Mutating a nanobody against a terminase gp17-like protein

The target is a bacterial protein annotated as containing a terminase large subunit gp17-like C-terminal domain; the sequence may be just one domain of it.

Target sequence: MTWVDIRTAYPNQWLIVEALEAYTDAQSQRILSRIAVIESCGDGGAAMKRYRELHNEYPSRELYFVHTSRQNLDIQERHWLGVRRGAAKVS

The binder is a 123-residue nanobody, starting as: ELQLVESGGGLVQAGGSLTVSCAASGFTSSIKTMGWSRQAPGKERELVAMIENDGLTAYADTVEGRFTISRDNAKNTLYLQMNSLKPEDTAMYYCVATESYAFDLYNPRRPYWGQGTQVTVSG

Modelled complex:
């Protein structure tokens, strides 16, 4: 799913999501081109707890917790390594 | 470039109150989310409160109803008002900030962290 699709299906709630396909663009923004909804959480506290638990169990998965009120994810990759495109390494 | 400096930690008796502060400097206009994380001796660091730039907040269950996160955008300062403090709230409290609405606290894409301020609750 795209983020637009997820916001439509899961309005106004906290989610745990996984980036299934992603790349970092020339402006150092992380673009999530394919996203899975892992869990819908009852509030932000539940999202924070579930995120920590899932990260401890699956530390290599690209997981996020985010509220679907956000029109854009605005994920900024803070790298000194410059531009990566196409064949970019995940994380 | 972005720097976070915490202050206001100290010793307080159980049932007491304390406010910790975090001054942000540098490229603060890029911050989407700020928060407070804490680490007690021998325990993992845990996020206890967060606030997004439009005022959306979230709290861990262990502090909800007792802690209030706020920020003063004019001063670029984040606050945590801690009421009804318990000995289990004893920890180093870290300010965290990210340029993202999607939280990934364990990833190098990441948050900026302060050096922390110690809060000790006796009693």
């Amino acid at each position: 799913m795209t983020w637009v699709d997820i916001r439509t299906a899961y309005p106004n709630q906290w989610l745990i999501v996984e980036a299934l396909e992603a790349y970092t663009d020339a402006q150092s923004q992380r673009i999530l081109s394919r996203i899975a909804v892992i869990e819908s959480c009852g509030d932000g506290g539940a999202a924070m707890k579930r995120y920590r638990e899932l990260h401890n169990e699956y530390p290599s998965r690209e997981l996020y917790f985010v509220h679907t009120s956000r029109q854009n994810l605005d994920i900024q990759e803070r790298h000194w390594l410059g531009v990566r495109r196409g064949a970019a390494k995940v994380s | 470039e972005l720097q976070l400096v915490e202050s206001g930690g100290g010793l307080v008796q159980a049932g007491g109150s304390l406010t910790v502060s975090c001054a942000a400097s540098g490229f603060t206009s890029s911050i989407k989310t700020m928060g407070w994380s804490r680490q007690a001796p021998g325990k993992e660091r845990e996020l206890v409160a967060m606030i997004e730039n439009d005022g959306l907040t979230a709290y861990a269950d262990t502090v909800e109803g007792r802690f209030t996160i706020s920020r003063d955008n004019a001063k670029n300062t984040l606050y945590l008002q801690m009421n009804s403090l318990k000995p289990e709230d004893t920890a180093m409290y870290y300010c965290v900030a990210t340029e993202s609405y999607a939280f990934d606290l364990y990833n190098p894409r990441r948050p900026y962290w302060g050096q922390g301020t110690q809060v000790t609750v006796s009693g």

The site spans a target helix bearing Met48, Tyr51, Arg52 and His55, strands bearing Trp14, Tyr64 and Phe65, and a loop from Arg70 to His79. All structures and binding outcomes here come from computation, not measurement.

Each variant is made from, and compared with, the template, meaning the best design so far. Residues below are the binder's unless marked as the target's.

1. Q: Tyr106 in CDR3 rests against target Tyr51 and His55. What does Y106T do?
A: The variant scores about level with the template and is not kept. Thr106 touches only target His55, suggesting that the ring is dispensable here.

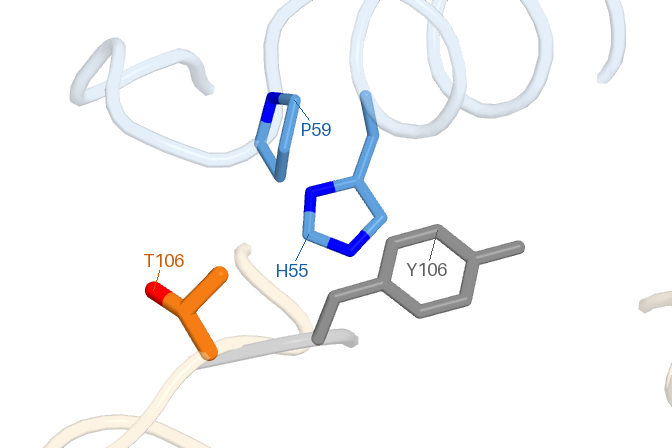
Y106T beside target His55 and Pro59, with the old binder laid onto the new pose (old side chain gray, new one orange, target residues blue). Dashes in these pictures mark polar contacts in a single prediction; the description keeps to bonds found in a majority of the models.

2. Q: How does Y106M fare at that same helix contact?
A: It is a poorer predicted binder. Met106 also keeps only target His55, and Arg109 loses its hydrogen bond to target Tyr64. Since threonine is tolerated, losing the ring cannot alone explain this.

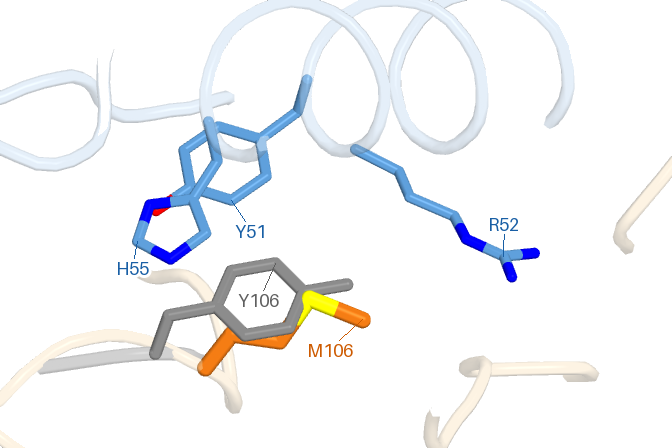
Y106M with target Tyr51, Arg52 and His55.

3. Q: Ala102 in CDR3 sits among target Tyr64, Val66, Leu73 and Ile75. What follows from A102W?
A: It scores below the template. No reliable pose emerges; this hydrophobic pocket probably has room for a methyl group but not an indole.

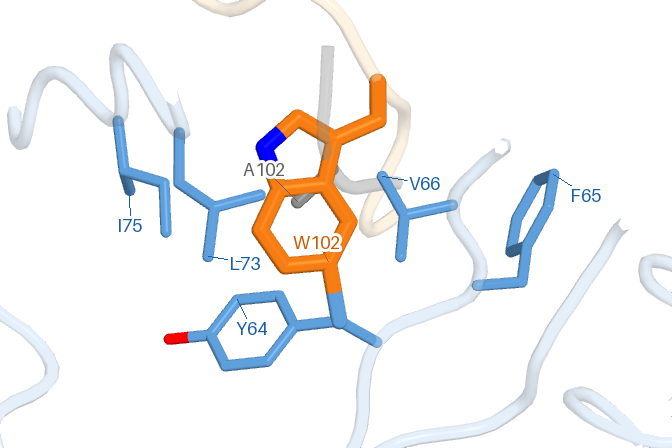
A102W with target Tyr64, Val66, Leu73 and Ile75.

4. Q: Asp54 in CDR2 forms a salt bridge with target Arg70, while Tyr112 in CDR3 lies against and hydrogen-bonds to target Arg78. What about D54T/Y112D?
A: The pair makes a poorer predicted binder. In a shifted pose, Thr54 meets target Arg70 without charge pairing, and Asp112 only grazes target Arg78 and Val83. Either mutation could be responsible.

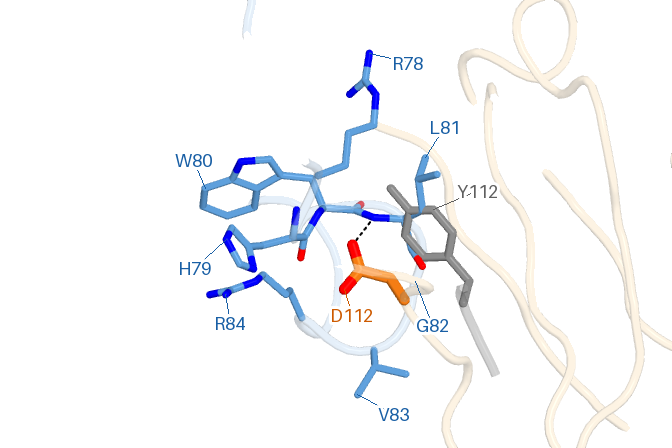
Y112D with target residues Arg78 to Arg84.

5. Q: Arg109 in CDR3 pairs with target Glu62 and Glu77 and hydrogen-bonds to target Tyr64, close to the like charge of target Arg30. How does R109N compare?
A: It scores about the same, and the template stays. Asn109 contacts target Ile75 and bonds to the backbone of target Glu77. Relief from repulsion may offset the lost salt bridges.

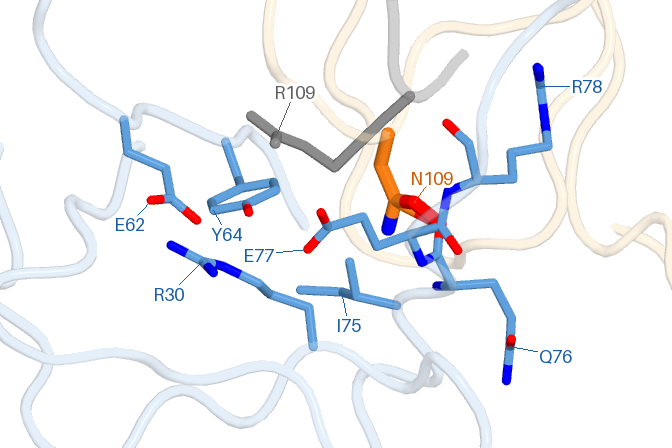
R109N with target Arg30, Glu62, Ile75 and Glu77.

6. Q: Arg110 in CDR3 hydrogen-bonds to the backbone of target Arg78. Where does R110Y land?
A: It scores below the template. Tyr110 bonds to target Tyr64 instead, and Tyr112 loses its hydrogen bond to target Arg78, which may loosen the hold on that loop.

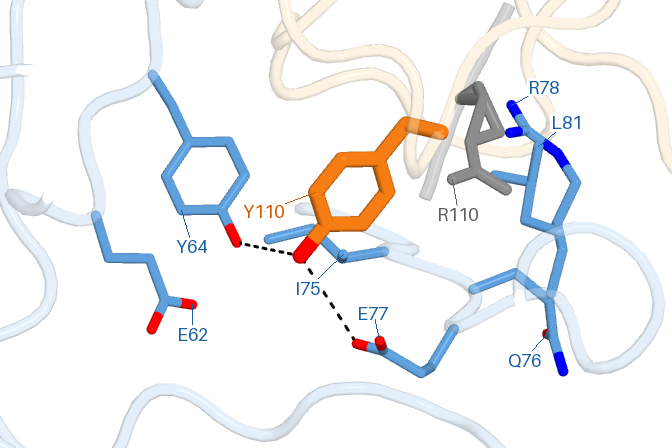
R110Y with target Tyr64, Glu77 and Arg78.

7. Q: Phe103 in CDR3 lies against target Phe65, their backbones hydrogen-bonded. What does F103Y do?
A: It gives a better predicted binder, which becomes the template. Tyr103 keeps both contacts and also reaches target Trp14. The wider aromatic packing may outweigh losses elsewhere, including the hydrogen bond from Asp104 to target Tyr51.

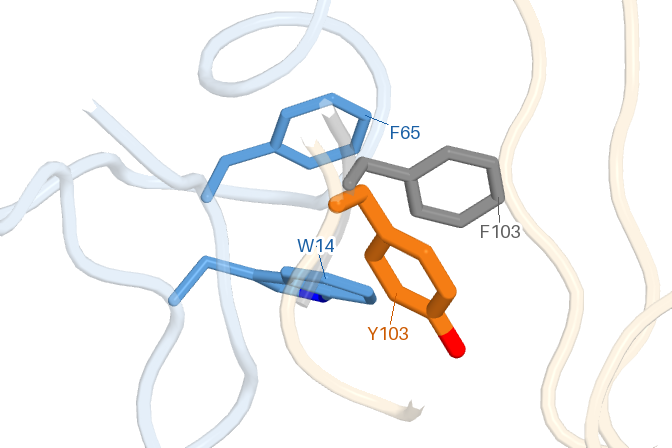
F103Y with target Trp14 and Phe65.

8. Q: Ser100 in CDR3 touches target Ile75. What is the effect of S100G?
A: The variant scores below the template. Gly100 merely brushes target Asp74, the pose moves, and Glu99 leaves target Gln76. Glycine may make the loop too flexible.

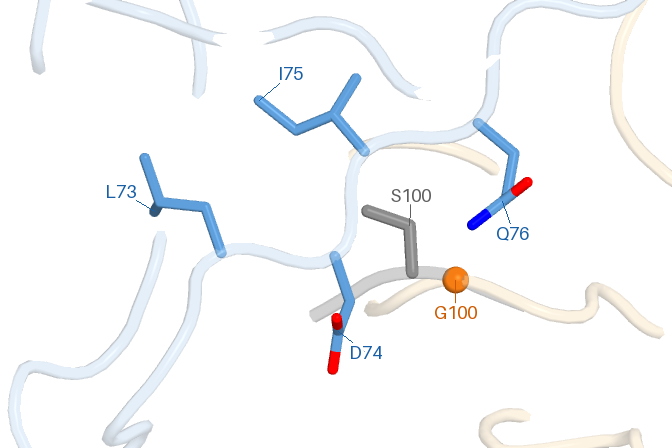
S100G with target residues Leu73 to Gln76.

9. Q: Arg110 now bonds to target Tyr64 and pairs with target Glu77, near target Arg30. How does R110W fare?
A: Predicted binding is essentially unchanged, as is the template. The pose shifts and Trp110 finds no lasting contact. Gains elsewhere, such as Asp104 bonding again to target Tyr51, may compensate.

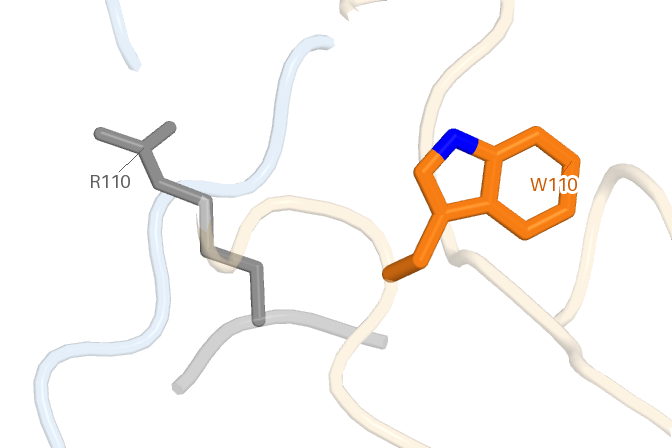
R110W, with the old binder laid onto the new pose and no target residue near enough to draw.

10. Q: Asp104 in CDR3 leans on target Tyr64. What happens with D104V?
A: This is a far poorer predicted binder, and it cannot be placed with confidence. A small polar side chain may be needed to maintain the loop's shape.

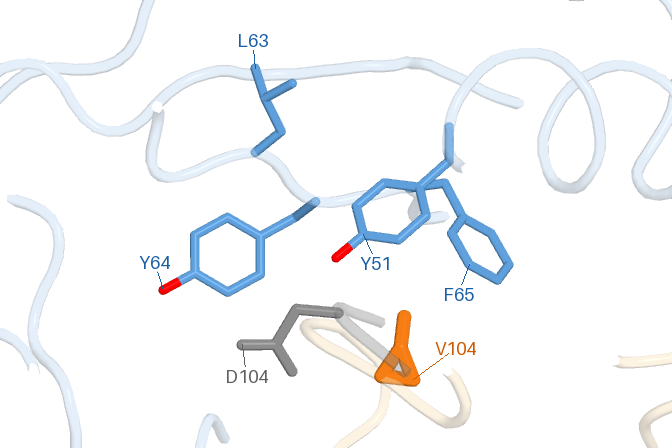
D104V with target Tyr51, Tyr64 and Phe65.

11. Q: What does S100Y do in place of the serine that touches target Ile75?
A: It scores below the template. Tyr100 spreads over target Asp74, Ile75 and Gln76, but Lys32 and Glu99 lose their contacts with that stretch. The ring seems to displace its neighbours.

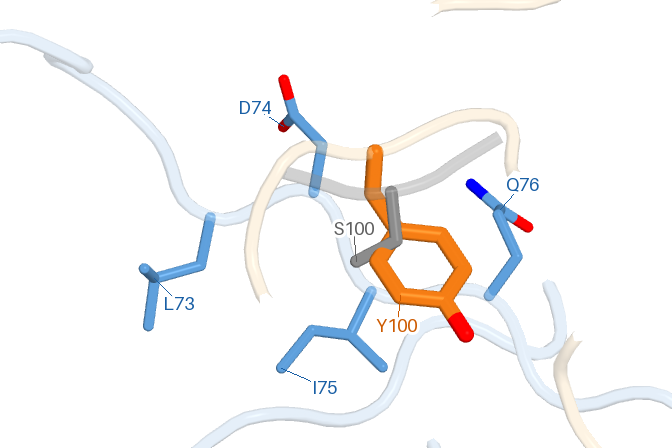
S100Y with target residues Leu73 to Gln76.

12. Q: Lys32 in CDR1 touches target Asp74, and Asp54 pairs with target Arg70. What comes of K32E/D54N?
A: The variant scores far below the template, with no dependable pose. Placing an acid near target Asp74 while removing a partner of target Arg70 plausibly spoils the charge match, though neither mutation is tested alone.

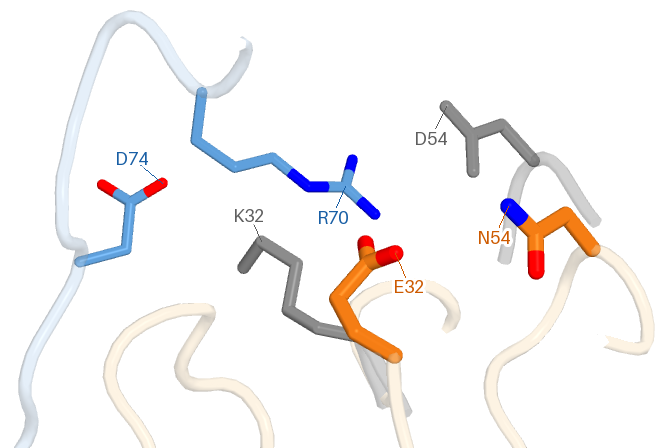
K32E/D54N with target Arg70 and Asp74.

13. Q: Ala58 in CDR2 sits against target Gly44, and Ser100 against target Ile75. How does A58D/S100T compare?
A: A far poorer predicted binder results. The pose changes, Asp58 meets target Met48, and Thr100 only skims the target loop. A charge beside a hydrophobic residue could be costly, as could branching at position 100; their shares are unknown.

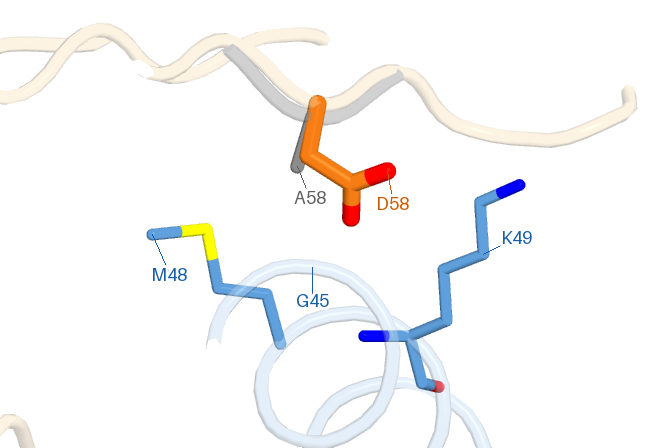
A58D with target Gly45, Met48 and Lys49, the old binder laid onto the new pose.

14. Q: Leu105 in CDR3 lightly brushes target Tyr51 and Phe65. What does L105M change?
A: It scores on a par with the template and is set aside. Met105 makes the same faint contacts, as might be expected from a similarly sized side chain.

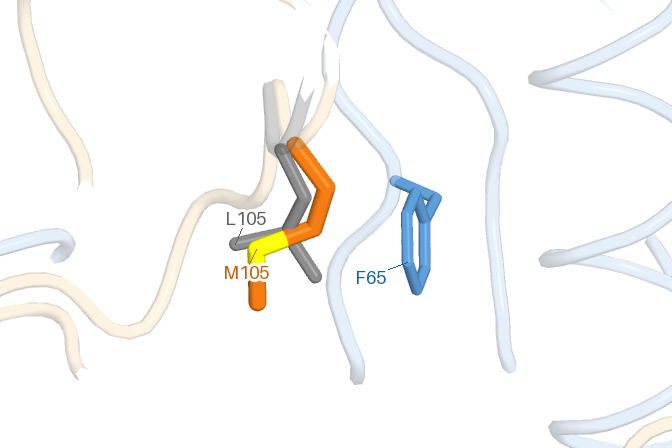
L105M with target Phe65.

15. Q: Asp54 holds its salt bridge to target Arg70. What about D54Q?
A: It is neither a better nor a poorer predicted binder, so the template stands. Gln54 lies against target Arg70 and hydrogen-bonds to it, apparently an adequate substitute for the charge pair.

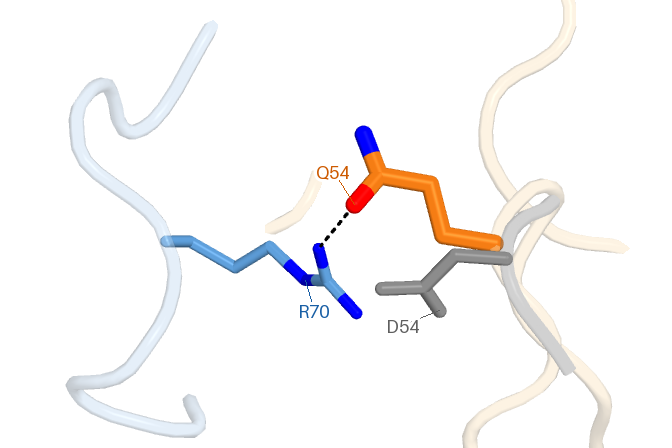
D54Q with target Arg70.

16. Q: How does D104Y fare in place of the aspartate beside target Tyr64?
A: It scores far below the template. Tyr104 reaches target Tyr64, Ile75 and the Gln76 backbone, but the pose shifts, and Ala102, Tyr103 and Tyr106 each lose a contact. Its bulk probably pushes CDR3 out of place.

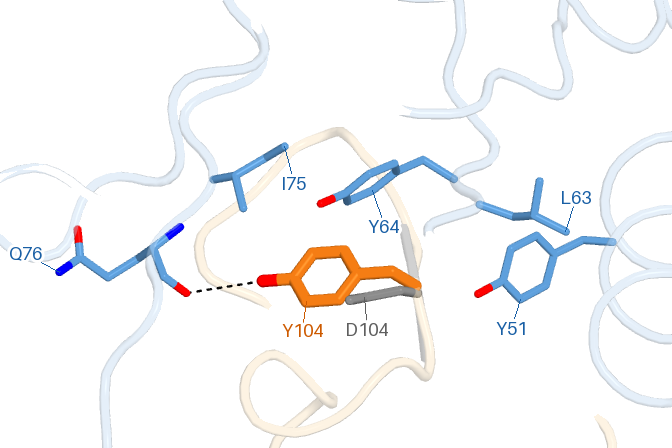
D104Y with target Tyr51, Tyr64, Ile75 and Gln76.

17. Q: What follows when S100V replaces the serine against target Ile75?
A: The variant is a poorer predicted binder. Val100 keeps that contact, but Tyr101 loses its backbone hydrogen bond to target Leu73, and Glu99 parts from target Gln76. Branching may distort the local backbone.

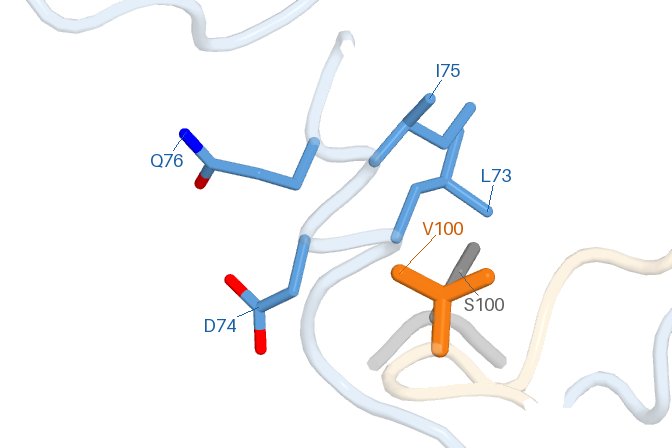
S100V with target residues Leu73 to Gln76.

18. Q: Leu105 lies at the fringe of target Tyr51 and Phe65. What does L105W do?
A: It scores far above the template and replaces it. Trp105 settles against target Phe65, while framework Glu46 and Asp61 gain salt bridges to target Arg52 and Lys49, respectively. The indole likely fills space that leucine and methionine leave open.

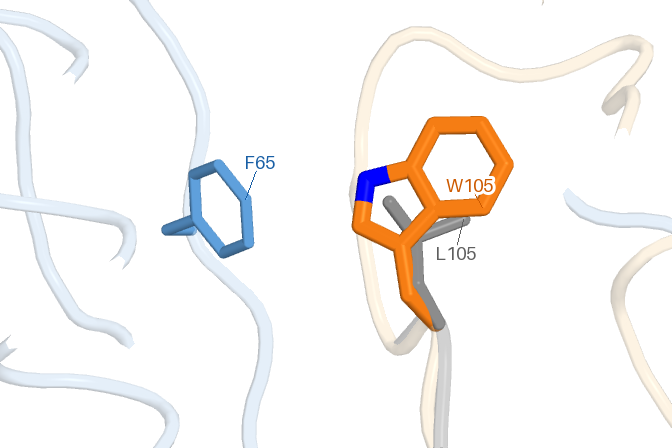
L105W with target Phe65.

19. Q: Tyr106 now lies along target Tyr51, Arg52 and His55, and Pro111 in CDR3 grazes target Arg78. How does Y106F/P111A compare?
A: It is a better predicted binder and becomes the template. Phe106 keeps those contacts and adds a backbone hydrogen bond to target Tyr51; Ala111 still scarcely reaches the target. The Glu46 and Asp61 salt bridges disappear. CDR3 may sit more comfortably, but neither mutation can be credited alone.

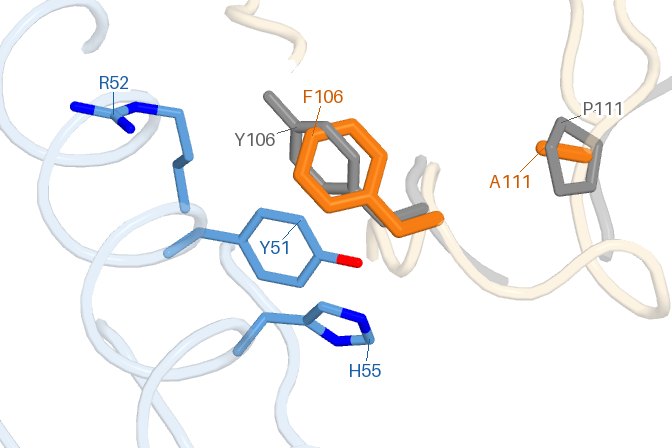
Y106F/P111A with target Tyr51, Arg52 and His55.

The best design overall carries F103Y/L105W/Y106F/P111A. It is a far better predicted binder than the start, with a confidently modelled interface.

Final sequence: ELQLVESGGGLVQAGGSLTVSCAASGFTSSIKTMGWSRQAPGKERELVAMIENDGLTAYADTVEGRFTISRDNAKNTLYLQMNSLKPEDTAMYYCVATESYAYDWFNPRRAYWGQGTQVTVSG

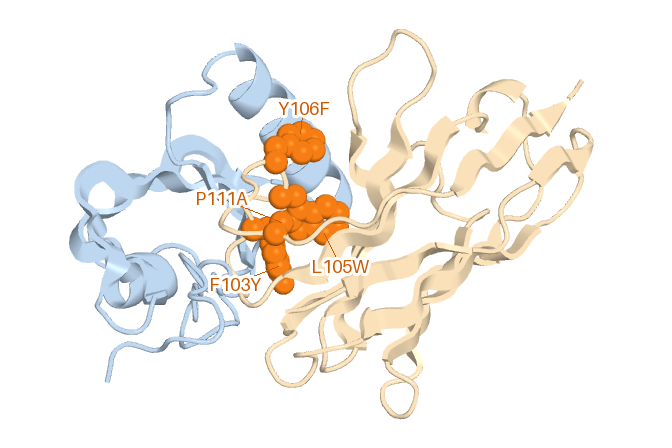
The whole final complex, with the target pale blue, the binder pale orange and side chains that differ from the start as orange spheres.

Against this target, the predictions favor an aromatic CDR3 built around small residues. Ala102 fits the hydrophobic pocket, Tyr103 covers target Trp14 and Phe65, and the backbones of Tyr101 and Tyr103 pair with the target's. Tryptophan is preferred at 105, although in the final model its clear contact is a backbone hydrogen bond to target Tyr51, so packing may not fully explain its benefit. Phe106, accompanied by Ala111, suits the target helix.

Around this core, the modelled interface keeps complementary charges: Lys32 by target Asp74, Glu44 by target Arg52, and Glu52 and Asp54 by target Arg70. Glutamine at 54, asparagine at 109 and tryptophan at 110 are each tolerated without gain.

The predictions disfavor replacing Ser100 or Asp104, adding bulk at 102, and placing methionine at 106 or tyrosine at 110. Acids at 32, 58 and 112 also merit caution, though each appears only alongside another mutation. Extra contacts from a larger side chain bring no predicted gain when they displace its neighbours, as with tyrosine at 100 or 104.